# Shaping a nanobody against Hfq

The nanobody covers an arginine-rich surface of Hfq, a bacterial RNA-binding protein. The patch is mostly strands and loops, with a few acidic residues among the arginines. An arginine offers a partner both a charged tip to pair with and a long side chain to lie against.

Hfq sequence: MPFKLQETFLNTARKQRIRVSIYLVNGIRLQGRIRSFDTYTILLDDGRNQTLVFKHAITTIIPSERIEFKFLGGGEEQQGAEAGTQTAEGEIDPNAL

Starting nanobody: EVKLVESGGGLVQPGGSLRLSCAASGSGSNFDIMGWYRQTPGKQRDLVADITSRGRPFYGDSVKGRFTISRDNTKNTVYLQMNSLKPEDTAVYYCYGESPIYKKYWGQGTQVTVSS

Here is the predicted structure of the unmutated complex.
């Protein structure tokens, strides 16, 4: 698969433990850290609760700090996409347990 | 056994300051994230602030600008400096730790009371 911005964004935020605000289409704001995600969902953890969020219900994801893509630190954003390493699904991350 | 021990709570007048400390000990207490939550009776615990092992802090909206979180990784201790305290800051403050494998740990809590 070619570079995918959504998957790279979500995976970078997850790996760096960056808190995000997820705004839903109904106006509700959820806040927490991304534990894992797949094609259709994001598992959000706010320390107290876990919430499985369906991506089709999301309008905006606002990170608490600027996302800097590791593989793009000195290069182009479209090279070396980590999203193609199956981290986009979250099932291969042993730290998600 | 992992232990989180809070200290520094107490009674303070509005506008005053307190500093909370939480020392983590025990095998497995190498936390990616340490922080503070607070709870009032009948409500859920709310995030006050947390900080990653690399020093990246996050603050809840109601405390931003008034509270400062820091940690000392060599002492395995997290601190919360609370300035400009208000009556609505009255709560039990719980220390929180999260391991690299996302296992979560909580302290027993320390009472903070802000009243004249």

All structures here are computed models of the two proteins together, and all outcomes are predictions from them, not measurements.

Residues are numbered sequentially along each chain, not by an antibody scheme. Target residues are marked Hfq, and all others belong to the nanobody, whose binding loops are CDR1, CDR2 and CDR3. Each design is made from and compared with the reference, the best design so far, which at first is the starting nanobody.

## Design 1

What happens with glycine in place of Asp50 and valine in place of Thr52 in CDR2, plus threonine in place of Tyr96 in CDR3?

Prediction: The modelled interaction gets much weaker, and the reference stays. In the reference, Asp50 forms salt bridges with Hfq Arg19 and Arg33, while Thr52 and Tyr96 only graze the target. The new design has no reliable placement on Hfq. Glycine cannot pair with either arginine, which is a likely cause, although the other changes may contribute.

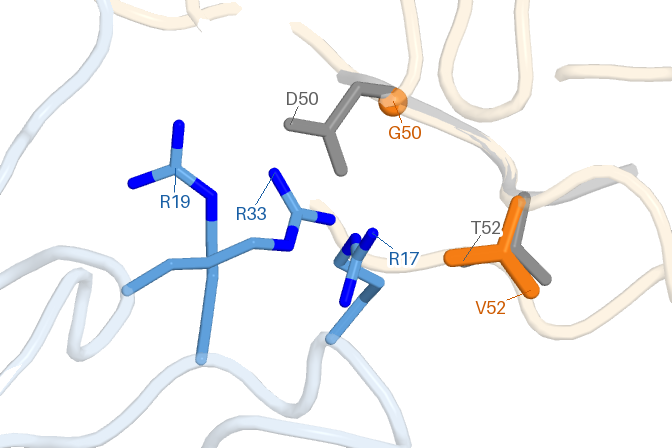
Glycine in place of Asp50 and valine in place of Thr52, overlaid on the reference pose, with old side chains gray, new ones orange and Hfq Arg17, Arg19 and Arg33 blue. Throughout, dashed lines are the polar contacts of just the one model drawn; some don't hold up in repeat predictions, and the text doesn't count them.

## Design 2

How does the nanobody fare with glutamine in place of Asp50 in CDR2 and threonine in place of Ile101 in CDR3?

Prediction: It scores below the reference and is set aside. Its binding position is uncertain, so only the old contacts offer clues. Ile101 has no steady contact to lose, which points toward position 50. Glutamine can form hydrogen bonds but lacks the negative charge that complements Hfq Arg19 and Arg33.

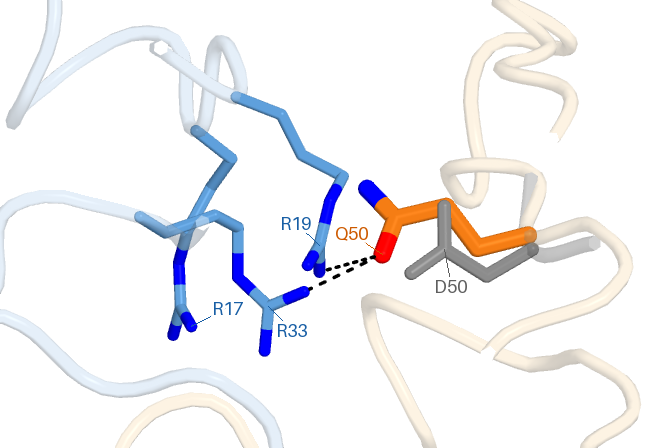
Glutamine in place of Asp50, with Hfq Arg17, Arg19 and Arg33.

## Design 3

What follows from asparagine in place of Asp32 in CDR1, with aspartate in place of Tyr102 and arginine in place of Lys104 in CDR3?

Prediction: The combination is expected to be damaging and is dropped. In the reference, Asp32 pairs with Hfq Arg17, and Tyr102 rests against Hfq Arg17 and Arg35. Lys104 forms a salt bridge with Hfq Asp45 while sitting near the like charge of Hfq Arg35. All these contacts are altered at once, and no dependable model shows which matters.

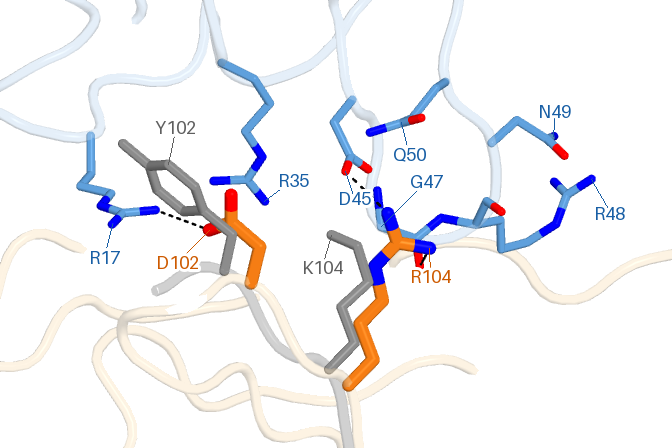
Aspartate in place of Tyr102 and arginine in place of Lys104, with Hfq Arg17, Arg35 and Asp45.

## Design 4

What is the effect of phenylalanine in place of Asp32 in CDR1 and glutamate in place of Ile101 in CDR3?

Prediction: The design scores about level with the reference, which is retained. Phe32 lies against Hfq Arg17 instead of forming a salt bridge, and Glu101 finds no steady partner. Elsewhere, Hfq Arg35 loses both its salt bridge with Glu98 and its unfavorable closeness to Lys104. These shifts may offset one another, and a charge at position 32 appears dispensable.

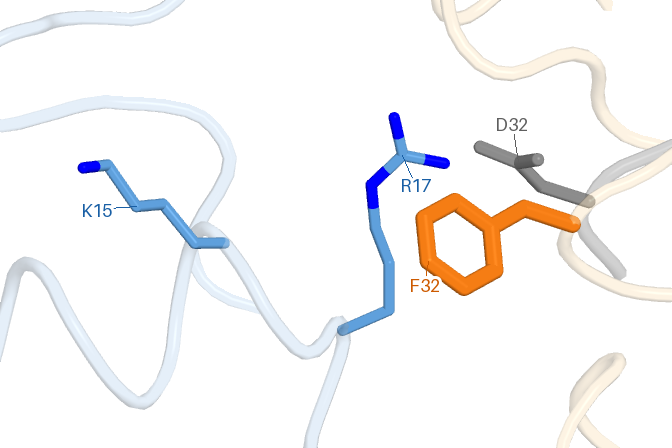
Phenylalanine in place of Asp32, with Hfq Lys15 and Arg17.

## Design 5

What if CDR3 carries isoleucine in place of Pro100 and leucine in place of Lys104?

Prediction: The modelled interaction gets weaker, so neither change is kept. The new contacts are unresolved, but uncharged leucine cannot reproduce the salt bridge from Lys104 to Hfq Asp45. Pro100 only brushes Hfq Arg17, though replacing its rigid ring could also alter the loop's shape.

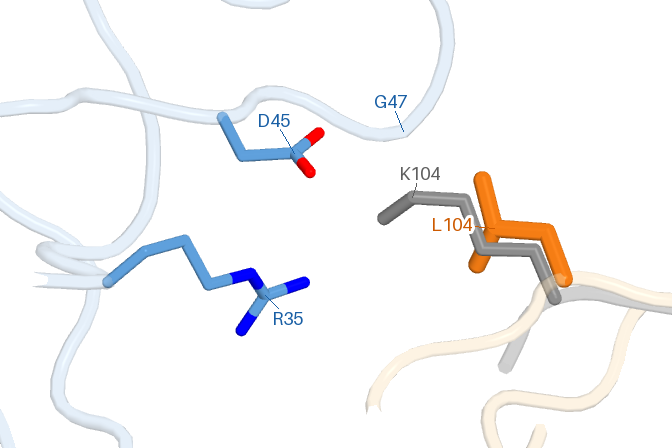
Leucine in place of Lys104, with Hfq Arg35, Asp45 and Gly47.

## Design 6

What comes of tryptophan in place of Arg56 in CDR2, with phenylalanine in place of Tyr102 and aspartate in place of Lys104 in CDR3?

Prediction: This design scores below the reference and is discarded. Arg56 ordinarily hydrogen-bonds to the backbone of Hfq Gln16, lies against Hfq Ile18 and pairs with Hfq Glu65. Tryptophan forfeits that charge pairing, phenylalanine removes the hydroxyl of Tyr102, and Asp104 could repel Hfq Asp45. Without a trustworthy complex, these possible causes cannot be separated.

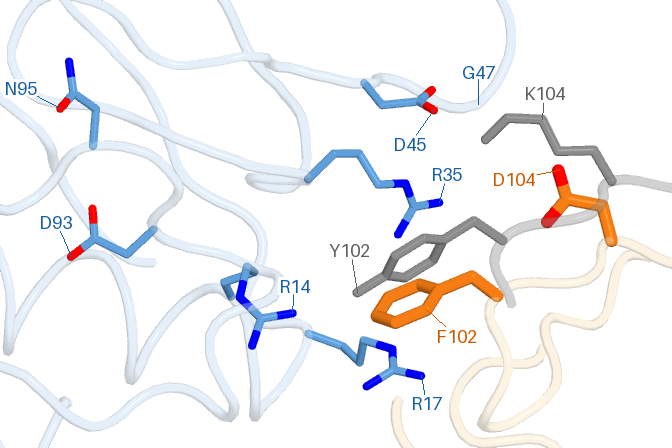
Phenylalanine in place of Tyr102 and aspartate in place of Lys104, with Hfq Arg17, Arg35 and Asp45.

## Design 7

How do leucine in place of Pro100 and threonine in place of Tyr102, both in CDR3, affect the design?

Prediction: Together they are predicted to be damaging, and the reference stands. No clear binding arrangement emerges. Threonine is short and uncharged, so it probably offers Hfq Arg17 and Arg35 little in exchange for the tyrosine ring. Losing the proline may add to the cost.

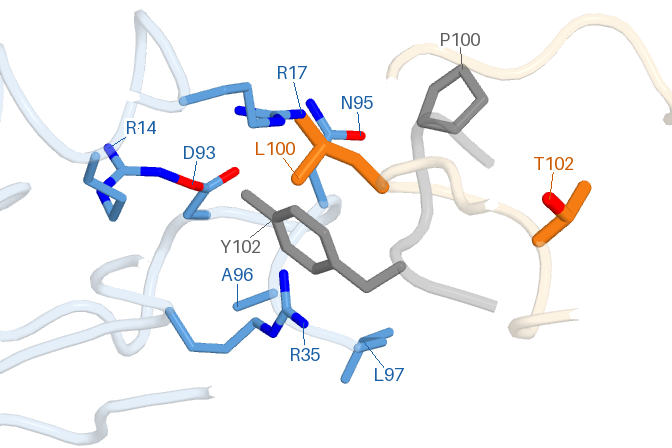
Threonine in place of Tyr102 and leucine in place of Pro100, overlaid on the reference pose, with Hfq Arg17 and Arg35.

## Design 8

What happens when CDR3 has tyrosine in place of Ile101, glutamate in place of Tyr102 and leucine in place of Lys104?

Prediction: The modelled interaction weakens, and the changes are left behind. Glutamate could in principle pair with the Hfq arginines beside Tyr102, but the model is too uncertain to show this. As in design 5, leucine removes the charge that pairs with Hfq Asp45, a plausible shared cause.

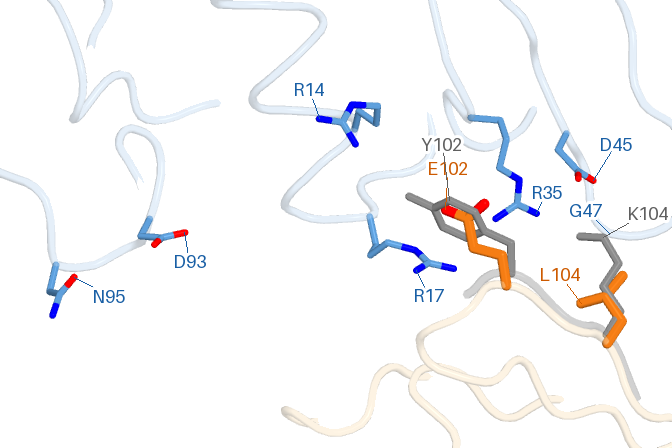
Glutamate in place of Tyr102 and leucine in place of Lys104, with Hfq Arg17, Arg35 and Asp45.

## Design 9

What results from tryptophan in place of Phe58 in CDR2, with proline in place of Tyr96 and glycine in place of Pro100 in CDR3?

Prediction: The design scores far below the reference and goes no further. Phe58 fits against Hfq Arg19, Gln31 and Ser64, where a larger ring may lack room. Adding proline at the base of CDR3 while removing it farther along could also distort the loop. Both are inferences, since the design cannot be placed with confidence.

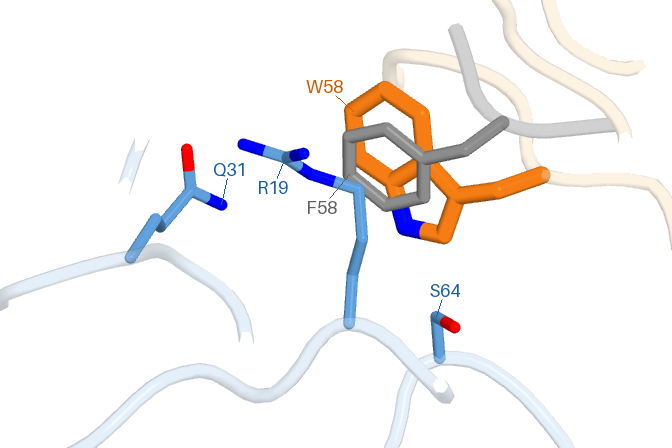
Tryptophan in place of Phe58, with Hfq Arg19, Gln31 and Ser64.

## Design 10

What about lysine in place of Arg54 in CDR2, with glycine in place of Ile101 and aspartate in place of Tyr102 in CDR3?

Prediction: The changes are predicted to be tolerated, with no clear gain, so the reference stays. Positions 54 and 101 make no lasting contact before or after. Asp102 forms salt bridges with Hfq Arg17 and Arg35 and still rests on the latter, so charge pairing seems able to substitute for the ring. This suggests that Asp102 alone does not explain design 3.

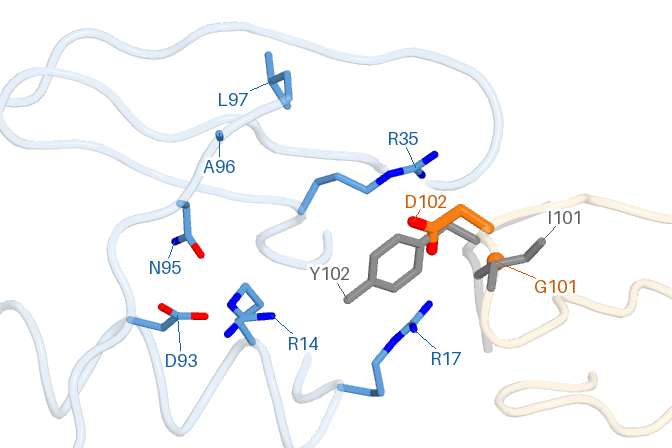
Aspartate in place of Tyr102 and glycine in place of Ile101, with Hfq Arg17 and Arg35.

## Design 11

What if CDR3 has glutamine in place of Ser99, arginine in place of Pro100 and tryptophan in place of Tyr102?

Prediction: The modelled interaction gets stronger, and this design becomes the reference. Trp102 keeps the tyrosine's contacts with Hfq Arg17 and Arg35 and extends to Hfq Arg33, Ile34 and Asp45. Gln99 gains a glancing contact with Hfq Arg17, Arg100 skims Hfq Lys15 and Arg17, and Glu98 loses its salt bridge with Hfq Arg35. The broad indole ring, well suited to lying against arginines, is the likeliest source of the gain, but it is not tested alone.

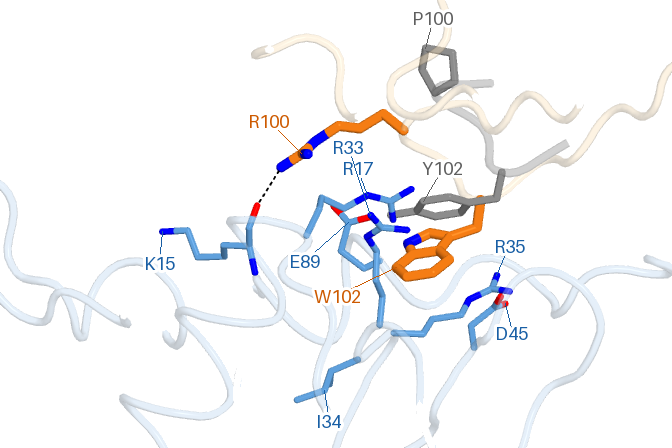
Tryptophan in place of Tyr102 and arginine in place of Pro100, with Hfq Arg17, Arg33, Ile34, Arg35 and Asp45.

## Design 12

What follows from glutamate in place of Ile33 in CDR1, tryptophan in place of Thr52 in CDR2 and glutamate in place of Arg100 in CDR3?

Prediction: This set is predicted to be severely damaging and is not kept. In the reference, Ile33 sits against Hfq Arg33, which Thr52 just reaches. The new design settles into no credible complex. Losing a nonpolar contact or crowding that spot with tryptophan could be responsible, as could reversing the charge at position 100. Extra negative charge does not automatically suit this positive surface.

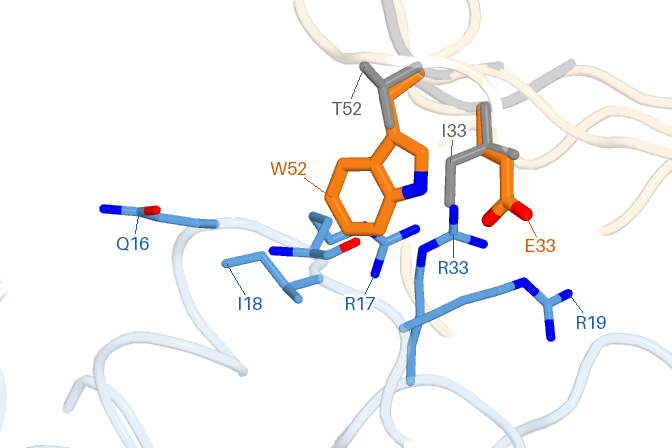
Tryptophan in place of Thr52 and glutamate in place of Ile33, overlaid on the reference pose, with Hfq Arg17, Arg19 and Arg33.

## Design 13

How does the nanobody fare with glutamate in place of Asp32 and valine in place of Ile33, both in CDR1?

Prediction: It scores above the reference and replaces it. The longer Glu32 leans on Hfq Arg17 without the former salt bridge, while the smaller, still nonpolar Val33 keeps the contact with Hfq Arg33. In CDR2, Arg56 gains hydrogen bonding and packing with Hfq Gln16. The pair may let the nanobody seat itself better, though neither change can be credited separately.

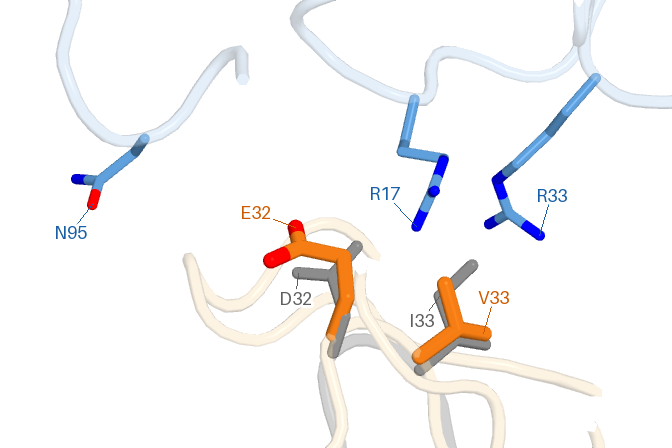
Valine in place of Ile33 and glutamate in place of Asp32, with Hfq Arg17 and Arg33.

## Design 14

What is the effect of histidine in place of Val33 in CDR1 and proline in place of Phe58 in CDR2?

Prediction: The modelled interaction becomes far weaker, leaving the reference unchanged. The new contacts cannot be read reliably. Histidine is bulkier and more polar than the valine against Hfq Arg33. Proline removes the aromatic ring that meets Hfq Arg19, Gln31 and Ser64, and may disturb the backbone too. Either change could account for the loss.

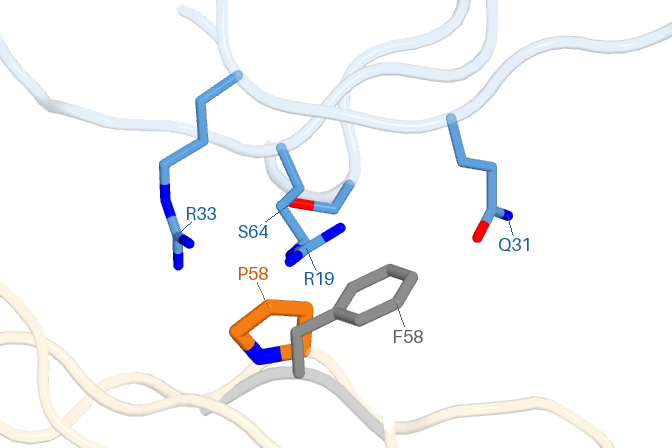
Proline in place of Phe58, overlaid on the reference pose, with Hfq Arg19, Gln31, Arg33 and Ser64.

## Design 15

What comes of leucine in place of Phe31 in CDR1 and glycine in place of Ile101 in CDR3?

Prediction: The pair is predicted to be advantageous and is carried into a new reference. Position 31 has no steady target contact in either version, and position 101 only grazes Hfq Arg35 in both, so their own contacts do not explain the gain. Framework Trp106 newly rests against Hfq Arg48, which hints at an indirect effect on loop shape or seating.

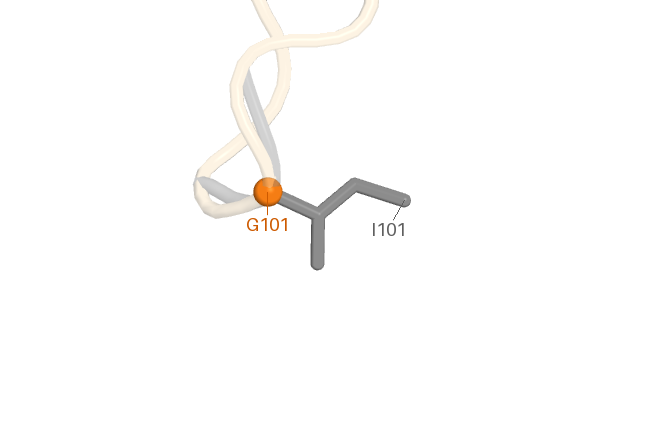
Glycine in place of Ile101, with no Hfq residue close enough to be drawn.

## Design 16

What happens with aspartate in place of Glu32 in CDR1 and lysine in place of Arg56 in CDR2?

Prediction: The design scores below the reference and is not adopted. Asp32 regains its salt bridge with Hfq Arg17, and Val33 now touches that arginine too. Lys56 still touches Hfq Glu65 but loses the salt bridge there, along with the hydrogen bond and packing at Hfq Gln16. Arg54 steps in to contact Hfq Gln16 and pair with Hfq Glu65, apparently without making up the difference. Arginine's broad, hydrogen-bonding tip may matter at position 56 beyond its charge, though the change at 32 could share the blame.

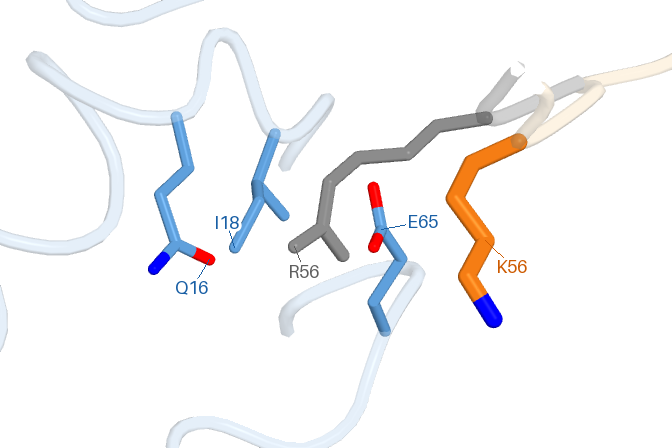
Lysine in place of Arg56, with Hfq Gln16, Ile18 and Glu65.

## The resulting nanobody

Design 15 is the best overall and scores far above the start. It carries Leu31, Glu32 and Val33 in CDR1, and Gln99, Arg100, Gly101 and Trp102 in CDR3. Its interface is predicted with moderate confidence.

Final nanobody: EVKLVESGGGLVQPGGSLRLSCAASGSGSNLEVMGWYRQTPGKQRDLVADITSRGRPFYGDSVKGRFTISRDNTKNTVYLQMNSLKPEDTAVYYCYGEQRGWKKYWGQGTQVTVSS

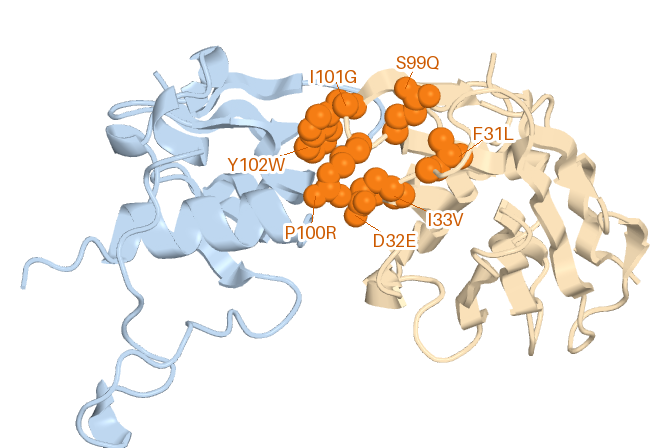
The whole final complex, with Hfq pale blue, the nanobody pale orange and the side chains that differ from the start as orange spheres.

## What Hfq wants from a binder

The predictions favor broad packing against the Hfq arginines, combined with well-placed charges. Because every design combines changes, the preferences at single positions remain inferences.

For packing, they favor tryptophan at 102 across Hfq Arg17, Arg33 and Arg35, phenylalanine at 58 against Hfq Arg19, and a compact nonpolar residue such as valine at 33. Position 32 can rest on Hfq Arg17 without a salt bridge, and position 101 needs no side chain.

For charge, they favor aspartate at 50 facing Hfq Arg19 and Arg33, arginine at 56 facing Hfq Gln16 and Glu65, and lysine at 104 facing Hfq Asp45. In the final model, Glu98 and the backbone of Arg100 also engage Hfq Arg17. The unchanged framework adds Tyr37 and Leu47 at Hfq Arg19, with Tyr37, Gln44, the Arg45 backbone and Trp106 around Hfq Arg48.

The predictions disfavor combinations that neutralize position 50, replace Arg56, Phe58 or Lys104, put a polar residue at 33, or introduce proline at 58 or 96. They give no support to adding acidic residues simply because the Hfq surface is positive.